The surface that this binder covers is made of strands and a neighboring loop, where lysine, arginine and acidic side chains lie among proline, valine and leucine. It belongs to a DUF961 domain-containing protein from Clostridia, and the binder is an antibody Fv. Every structure and outcome here is computed, so even a plausible effect remains an unmeasured prediction.

Target sequence: MEMTLMGLRPVKFQNKEGELIEGTTLYTAFEDKKGGVIGKKCEKFFANVDVELPTDLESGDKVEITFDYKGKIEYIDKI

Starting Fv: VH: QVQLQQSGTELKKPGASVKISCKATGYISAFNLMEWIKQRPGHGLEWIGEIFPKFGEINYNENFKGKATFTANTSSNTVYMQLSSLTSEDSAVYYCARLDYNKRDLYWGQGTLVTVSA VL: DIVMTQSQKFMSTSVGDRVSVTCKASQNISTKLAWYQEKPGQSPKTLIYSTSKRFSGVPDRFTGSASGTDFTLTITNVQSEDLAEYFCQQRASLPFTFGGGTKLEIK

Predicted starting complex, target first:
């Protein structure tokens, strides 16, 4: 799914169960193929730290995000 | 390639404080994360904590809260660790290490020897 | 805190041999384990991260593996420059704790 990366930020915190949550929040804009949005749809997605991000990602980059059957990010490519 | 240059050897008296610097050169992204590690002979390695300089976010090992304080100068790609109320237990080699949060590549500095003696 | 145990404090081997350095975690840490090499007179260097991924420039004779909470750094075709102390570190939960180290001696 092709998207424009609008921004990103690291996420790192330890929850009450002692689990360390690590990854990157990706702020995206894309065309809503399902319809109903005038303009572009904006969503944020979480890439777990185990997902390898493209080198030197920055705001404005075009990316293709592939999701697994659970709806989690499987991999990200820069276009 | 990233290189880390730490400040030089420190000789201090009990009760004093010390401030160690760690300057990163080479490619440094906004996702640069700097860690501090204590190495004391016979006591192994201890993770002191970490700082995200761009975001000002800090995590301390509980054992070092009140002992260690991290600061950063992002314009010079330099982070600092201050150790307060020094005792002989603080005599150690202190390493900084740099992690690119996205690439997961961790590089170590050369170490800074701190000796605390009366 | 998660305790990391390297039960072998010293190991002795010969050039050309295969040696395994072990590290046990006190609880499940998934794959979040790193291995470091500290040669005499030098600062530590990263060998392995995420249990089995080699850091840039690390020879392929260094491999990492795991079974449950038991982690292994295997060095094949040992070379004289492998004389070092080897540390594991868990990176699954803060604080990131280290094993006690294993000194490898080359005969």
């Amino acid at each position: 799914m092709e998207m424009t990366l609008m921004g990103l930020r690291p996420v790192k915190f330890q929850n009450k169960e002692g689990e360390l949550i690590e990854g990157t929040t990706l702020y995206t804009a894309f065309e809503d193929k399902k319809g109903g949005v005038i303009g572009k749809k904006c969503e944020k997605f979480f890439a777990n730290v185990d997902v390898e991000l493209p080198t030197d990602l920055e705001s404005g980059d075009k990316v293709e995000i592939t999701f697994d059957y659970k709806g989690k990010i499987e991999y990200i490519d820069k276009i | 390639q990233v290189q880390l240059q730490q400040s030089g050897t420190e000789l201090k008296k009990p009760g004093a404080s010390v401030k160690i610097s760690c300057k990163a050169t080479g490619y440094i992204s906004a996702f640069n994360l700097m860690e501090w590690i204590k190495q004391r002979p016979g006591h192994g390695l201890e993770w002191i904590g970490e700082i995200f300089p761009k975001f000002g976010e800090i995590n301390y090992n509980e054992n070092f809260k009140g002992k260690a304080t991290f600061t950063a100068n992002t314009s010079s790609n330099t982070v600092y660790m201050q150790l307060s109320s020094l005792t002989s237990e603080d005599s150690a080699v202190y390493y900084c290490a740099r992690l690119d949060y996205n690439k997961r590549d961790l590089y170590w500095g050369q170490g800074t020897l701190v000796t605390v003696s009366a | 805190d998660i305790v990391m145990t390297q039960s072998q404090k010293f190991m002795s081997t010969s050039v050309g041999d295969r040696v395994s350095v072990t590290c046990k975690a006190s609880q499940n840490i998934s794959t979040k384990l790193a291995w470091y090499q500290e040669k005499p007179g030098q600062s530590p260097k990263t060998l392995i991260y995420s249990t089995s991924k080699r850091f840039s420039g690390v020879p392929d004779r260094f491999t990492g593996s795991a079974s449950g909470t038991d982690f292994t750094l295997t060095i094949t075709n040992v070379q004289s420059e492998d004389l070092a102390e080897y540390f594991c570190q868990q990176r699954a939960s803060l604080p990131f704790t280290f094993g006690g180290g294993t000194k490898l001696e080359i005969k």

The prefixes H: and L: mark the binder's heavy and light chains, and target residues have no prefix. Numbering runs sequentially along each chain. Each variant is made from, and compared with, the best design so far, called the incumbent.

The first variant combines H:F52L and L:F96I. Both phenylalanines rest against Lys12, with H:Phe52 also touching Pro10 and L:Phe96 touching Leu20. The pair is predicted to bind far worse. No reliable pose emerges; the smaller side chains may leave Lys12 poorly enclosed, but neither can be blamed individually.

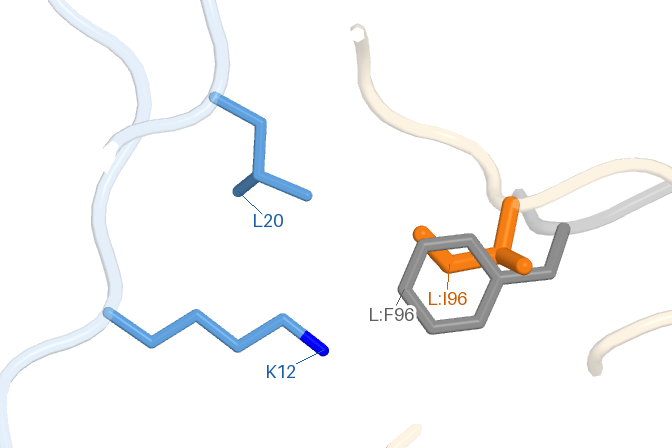
L:F96I is shown with Lys12 and Leu20, the old side chain in gray, the new in orange and target residues in blue. Throughout, dashed lines are the polar contacts of just the one model drawn; the text counts only contacts that most of the models share.

Next come H:F31Y and H:N102D. H:Phe31 lies across Leu8, Arg9, Pro10 and Thr24, while H:Asn102 meets Leu53. The modelled interface deteriorates sharply, leaving the binder's placement uncertain. Possibly the new aspartate is repelled by the acidic loop around Leu53, or the added hydroxyl is costly to bury.

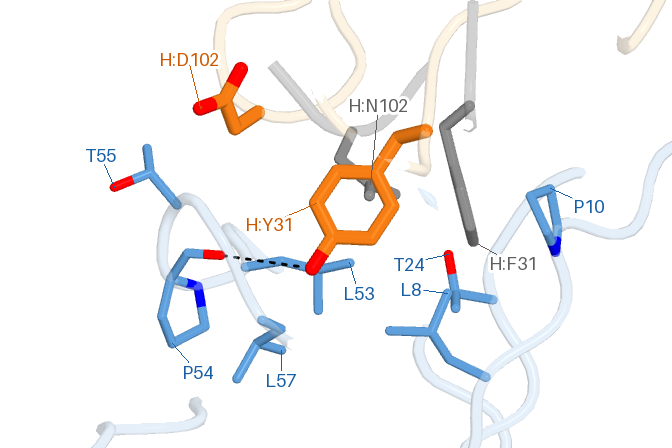
H:F31Y and H:N102D appear with Leu8, Pro10, Thr24 and the loop around Leu53.

L:R91V and L:F96K replace an arginine that grazes Leu20 and Glu22 and the ring against Lys12 and Leu20. Together they are predicted to impair binding severely. The new contacts cannot be trusted, although a lysine facing Lys12 would plausibly repel it.

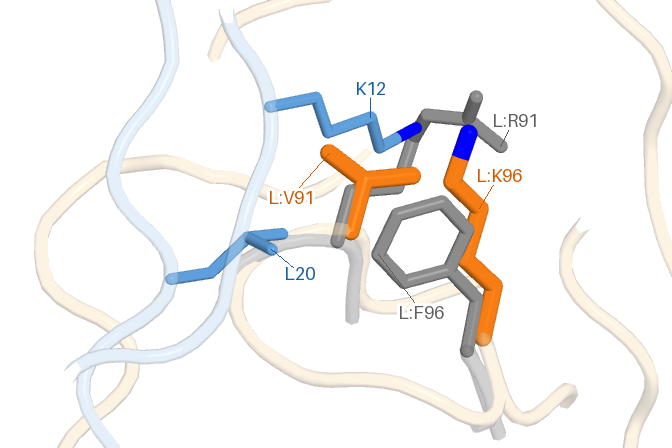
L:F96K and L:R91V are drawn with Lys12 and Leu20.

Another variant carries H:Y27T, H:F31R, H:F55R and H:Y101F. H:Tyr27 hydrogen-bonds to Asp56, the other three rings all touch Pro10, and H:Tyr101 also bonds to the backbone of Val11 and Gly23. The modelled interaction gets much weaker, with no dependable pose. Surrounding a nonpolar proline with two arginines may be part of the cost.

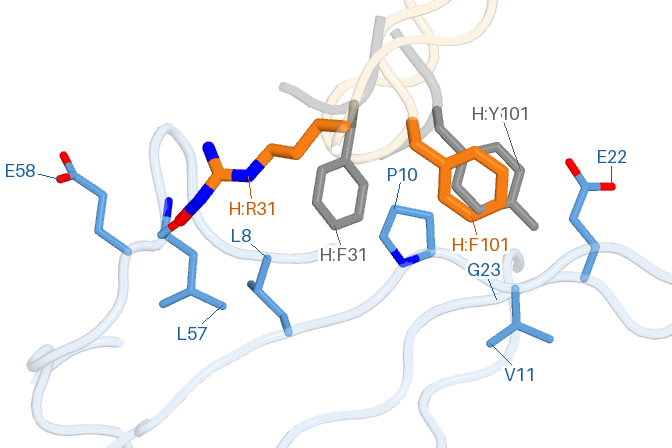
H:Y101F and H:F31R are shown with residues including Leu8, Pro10, Val11 and Gly23.

Consider H:Y27R, H:E50Y, H:N102L and L:F96W together. H:Glu50 forms a salt bridge with Lys12, which L:Phe96 also flanks; H:Tyr27 contacts Asp56 and H:Asn102 contacts Leu53. This set is predicted to be highly damaging. Without a credible pose, the loss of Lys12's charge partner is only one suspect among several.

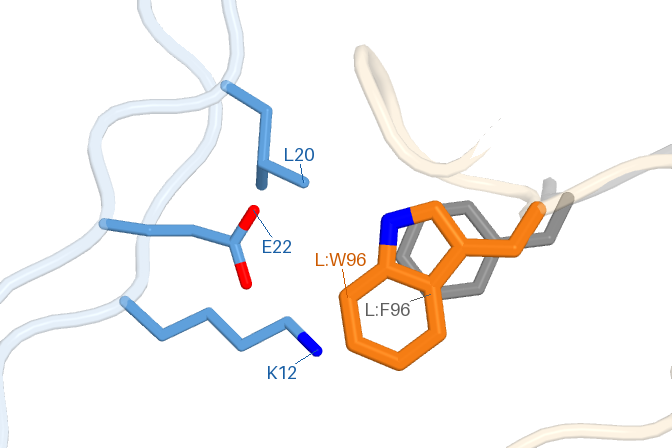
L:F96W, overlaid on the incumbent's pose, is seen with Lys12, Leu20 and Glu22.

H:F52Y with L:S93E alters the ring on Pro10 and Lys12 and a serine that hydrogen-bonds to Gln14 and the Gly18 backbone. Predicted binding is far worse, and the complex has no well-defined arrangement. Glutamate is longer than serine and cannot donate its hydrogen bond, which may matter here.

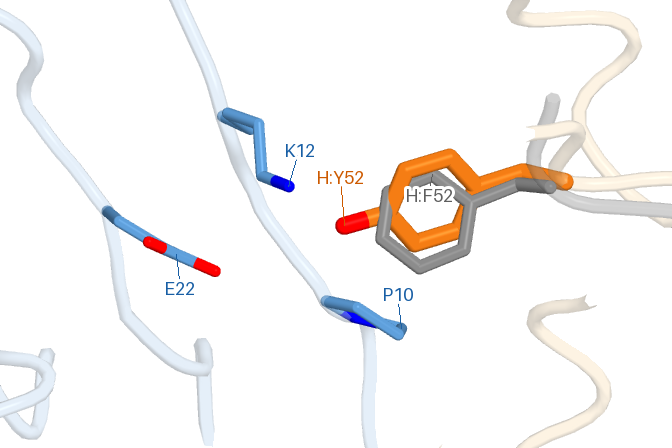
H:F52Y is pictured with Pro10, Lys12 and Glu22.

H:F52Y alone adds just a hydroxyl to the ring against Pro10 and Lys12. This variant is predicted to bind worse. The tyrosine keeps Pro10 but loses Lys12, and both H:Phe31 and H:Tyr101 come off Pro10, suggesting that the hydroxyl disturbs a shared fit. The setback is smaller than that of the preceding pair, so L:S93E probably adds harm of its own.

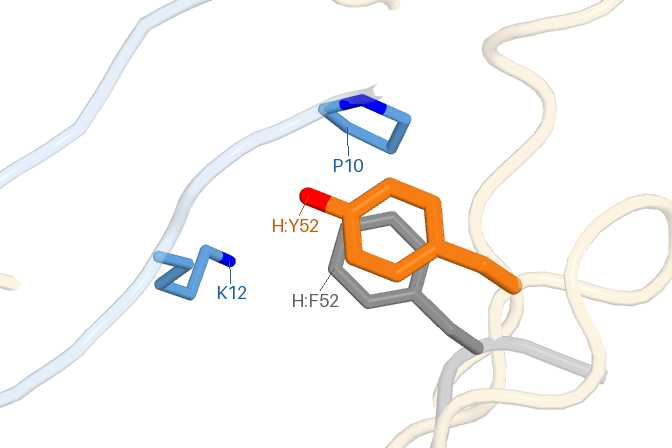
H:F52Y is viewed beside Pro10 and Lys12.

Still on the starting design, H:E57D shortens the acid paired with Arg9. Its companion, H:Y101L, removes a tyrosine that contacts Pro10, Lys12 and Gly23 and hydrogen-bonds to the target backbone. The modelled interface improves, and both mutations enter the incumbent. H:Asp57 keeps the salt bridge, while H:Leu101 settles against Val49. H:Phe31 gains Leu53, H:Phe52 gains Val11 and H:Asn59 bonds to the Lys12 backbone, though H:Tyr27 loses its bond to Asp56. Better overall seating apparently outweighs the lost hydrogen bonds.

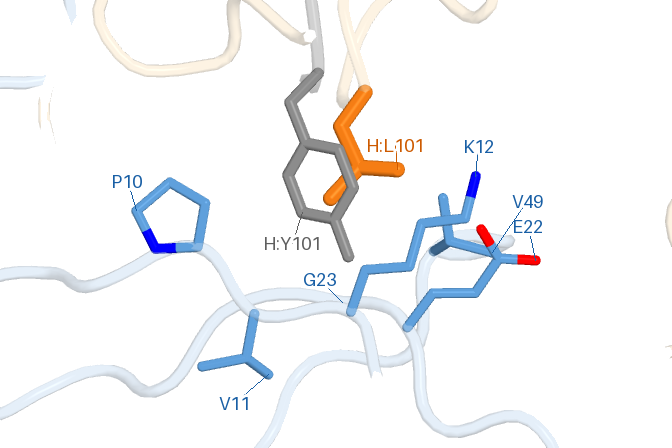
H:Y101L is shown among Pro10, Val11, Lys12, Glu22, Gly23 and Val49.

L:L94V trims a leucine that touches Gln14 and Leu20 and bonds to Gln14 through its backbone. The mutation is predicted to be tolerated, with essentially no change, and is not kept. Valine preserves both Gln14 interactions but loses Leu20, so that contact seems dispensable.

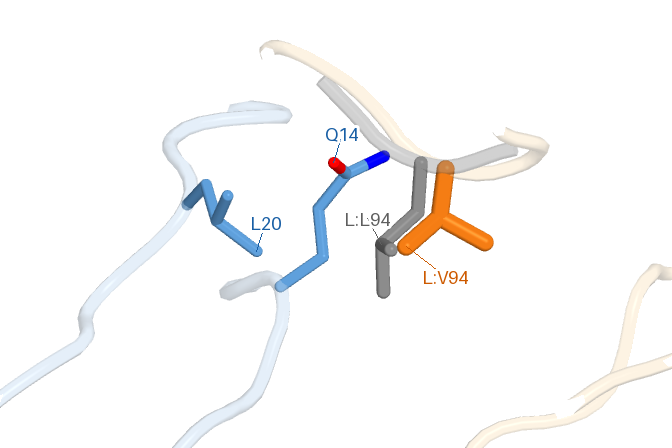
L:L94V appears with Gln14 and Leu20.

H:E50Y, now by itself, replaces the glutamate that lies along Lys12 and pairs with its charge. It is predicted to impair binding greatly, and no convincing pose remains. A bulky neutral ring cannot supply the salt bridge and may also crowd the lysine.

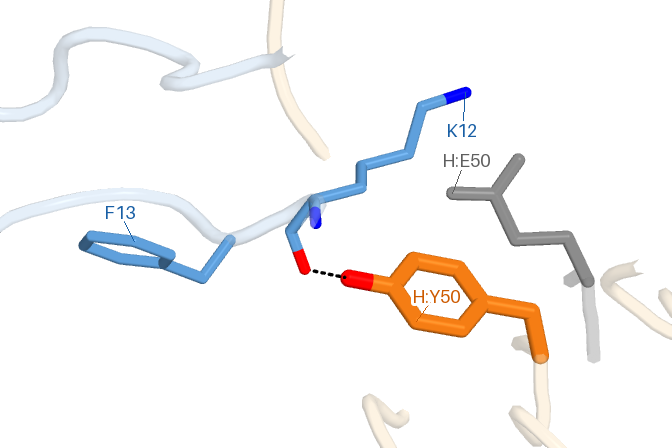
H:E50Y is drawn with Lys12 and Phe13.

H:D57F puts a ring in place of Arg9's salt-bridge partner. The modelled interaction becomes far weaker. The new contacts are uncertain, but since glutamate and aspartate both pair with Arg9, negative charge is probably what this position contributes.

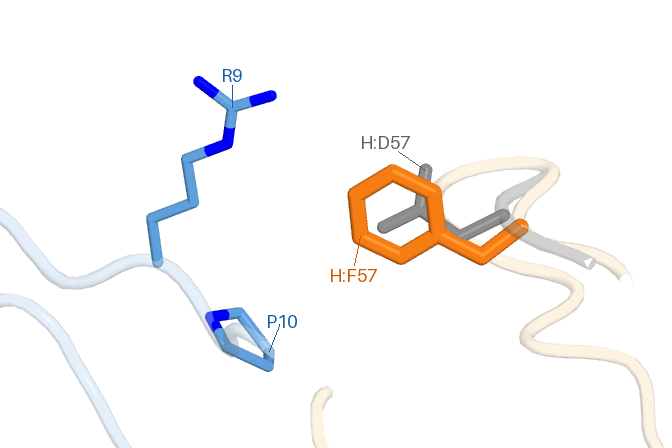
H:D57F is pictured with Arg9 and Pro10.

The next variant joins H:F52L, H:F55H, H:L99M and L:R91Y. H:Phe52 covers Pro10, Val11 and Lys12, and H:Phe55 covers Arg9 and Pro10. H:Leu99 brushes Lys12, and L:Arg91 holds a like charge near it. The combination is predicted to bind much worse. H:Leu52 retains only Pro10, H:His55 keeps both partners, and H:Met99 and L:Tyr91 make marginal contact. Elsewhere, H:Leu101 trades Val49 for Glu22. Reduced coverage of the strand is a plausible cause.

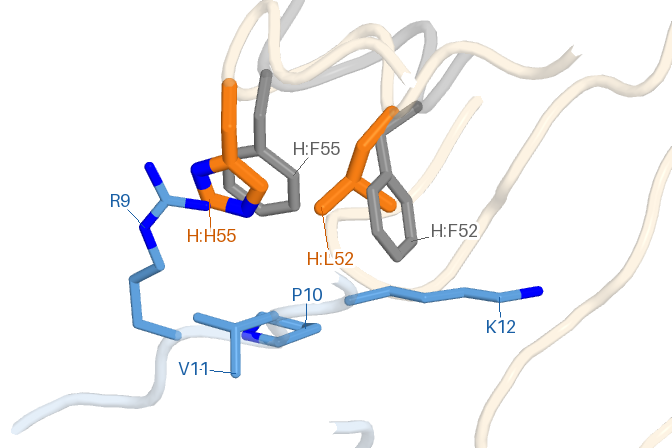
H:F52L and H:F55H are seen along Arg9, Pro10, Val11 and Lys12.

H:L33Q and H:F55L change a leucine against Lys12 and the ring over Arg9 and Pro10. The modelled interface deteriorates badly, and no pose is secure enough to interpret. Both mutations reduce nonpolar surface facing the strand, which could loosen the fit.

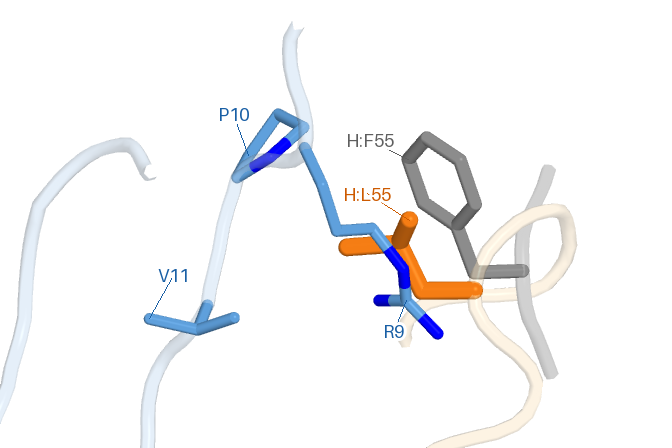
H:F55L, superimposed on the incumbent's pose, is shown with Arg9, Pro10 and Val11.

L:R91Q substitutes a neutral amide for the arginine near Lys12. It is predicted to be advantageous and joins the incumbent. Glutamine only skims Leu20 and Glu22, and L:Leu94 loses Leu20, so the gain likely comes from relieved repulsion. Valine and tyrosine also remove this charge, but their companion mutations may mask any benefit.

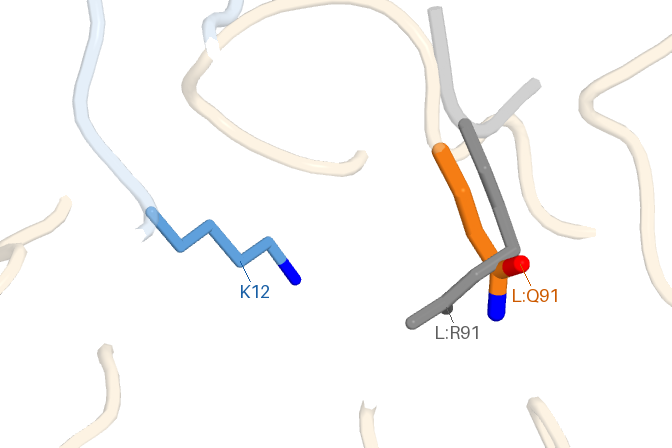
L:R91Q is viewed with Lys12.

Now take H:A30I, H:F31W, H:R104K and L:F96E. H:Ala30 scarcely reaches Pro10, H:Phe31 touches Pro10, Thr24 and Leu53, H:Arg104 pairs with Glu22, and L:Phe96 rests on Lys12 and Leu20. The modelled interaction gets stronger, and all four are carried forward.

H:Ile30 now meets Leu8 and Pro10. H:Trp31 spans Leu8, Pro10, Leu53 and Thr55 and hydrogen-bonds to Thr24. H:Lys104 lies against Val49 and bonds to its backbone, L:Glu96 forms a salt bridge with Lys12, and L:Lys32 gains one with Asp50. Fuller nonpolar packing and better charge pairing probably both help, though their shares cannot be separated.

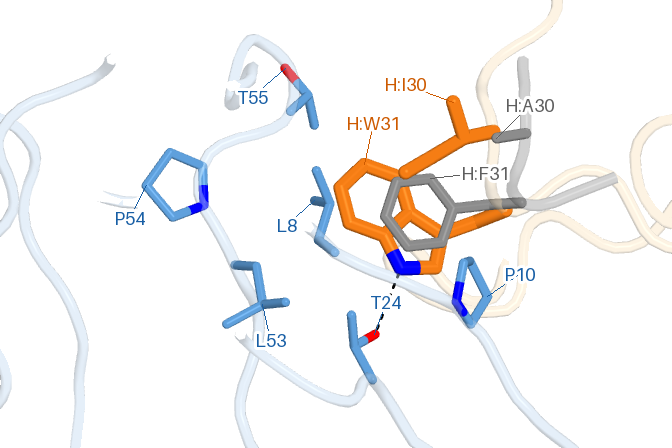
H:F31W and H:A30I appear with Leu8, Pro10, Thr24, Leu53, Pro54 and Thr55.

A further variant brings H:F55Y, H:K104H, L:K32R and L:L94P. H:Phe55 sits on Arg9 and Pro10, H:Lys104 holds Val49, L:Lys32 bridges Glu22 and Asp50, and the L:Leu94 backbone bonds to Gln14. These mutations are predicted to be very damaging. H:Tyr55 and H:His104 preserve their predecessors' contacts, but L:Arg32 loses Asp50, and Gln14 loses its bonds to both L:Pro94 and L:Ser93. Proline, unlike leucine or valine, has no backbone NH to donate, which may explain part of the decline.

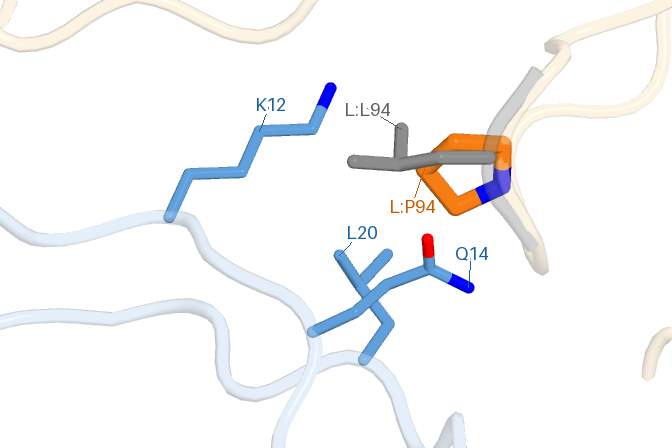
L:L94P is drawn with Lys12, Gln14 and Leu20.

The best design overall therefore carries H:A30I, H:F31W, H:E57D, H:Y101L, H:R104K, L:R91Q and L:F96E. It is predicted to bind far better than the starting Fv, with a confidently modelled interface.

Final Fv: VH: QVQLQQSGTELKKPGASVKISCKATGYISIWNLMEWIKQRPGHGLEWIGEIFPKFGDINYNENFKGKATFTANTSSNTVYMQLSSLTSEDSAVYYCARLDLNKKDLYWGQGTLVTVSA VL: DIVMTQSQKFMSTSVGDRVSVTCKASQNISTKLAWYQEKPGQSPKTLIYSTSKRFSGVPDRFTGSASGTDFTLTITNVQSEDLAEYFCQQQASLPETFGGGTKLEIK

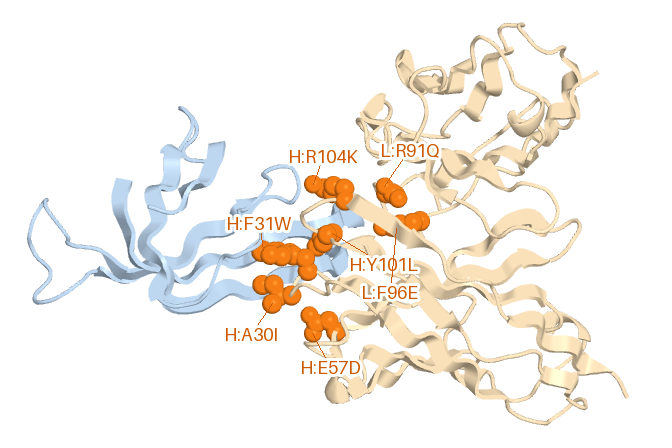
The whole complex shows the target in pale blue, the binder in pale orange and side chains that differ from the start as orange spheres.

Against this target, the predictions favor acids facing the basic strand: H:Glu50 and L:Glu96 at Lys12, and H:Asp57 at Arg9, with neutral L:Gln91 nearby. They favor large, mostly nonpolar side chains around Leu8 and Pro10, namely H:Ile30, H:Trp31, H:Phe52 and H:Phe55. Around these, H:Leu101 and H:Lys104 cover Val49, L:Lys32 answers Glu22 and Asp50, and L:Ser93 and the L:Leu94 backbone hydrogen-bond to Gln14.

The clearest things to avoid, each supported by a single mutation, are rings in place of H:Glu50 or H:Asp57, a hydroxyl on H:Phe52, and arginine in place of L:Gln91. More tentatively, the combined variants argue against shrinking the rings over Pro10, adding positive charge near Lys12, or removing the hydrogen-bond donors that face Gln14.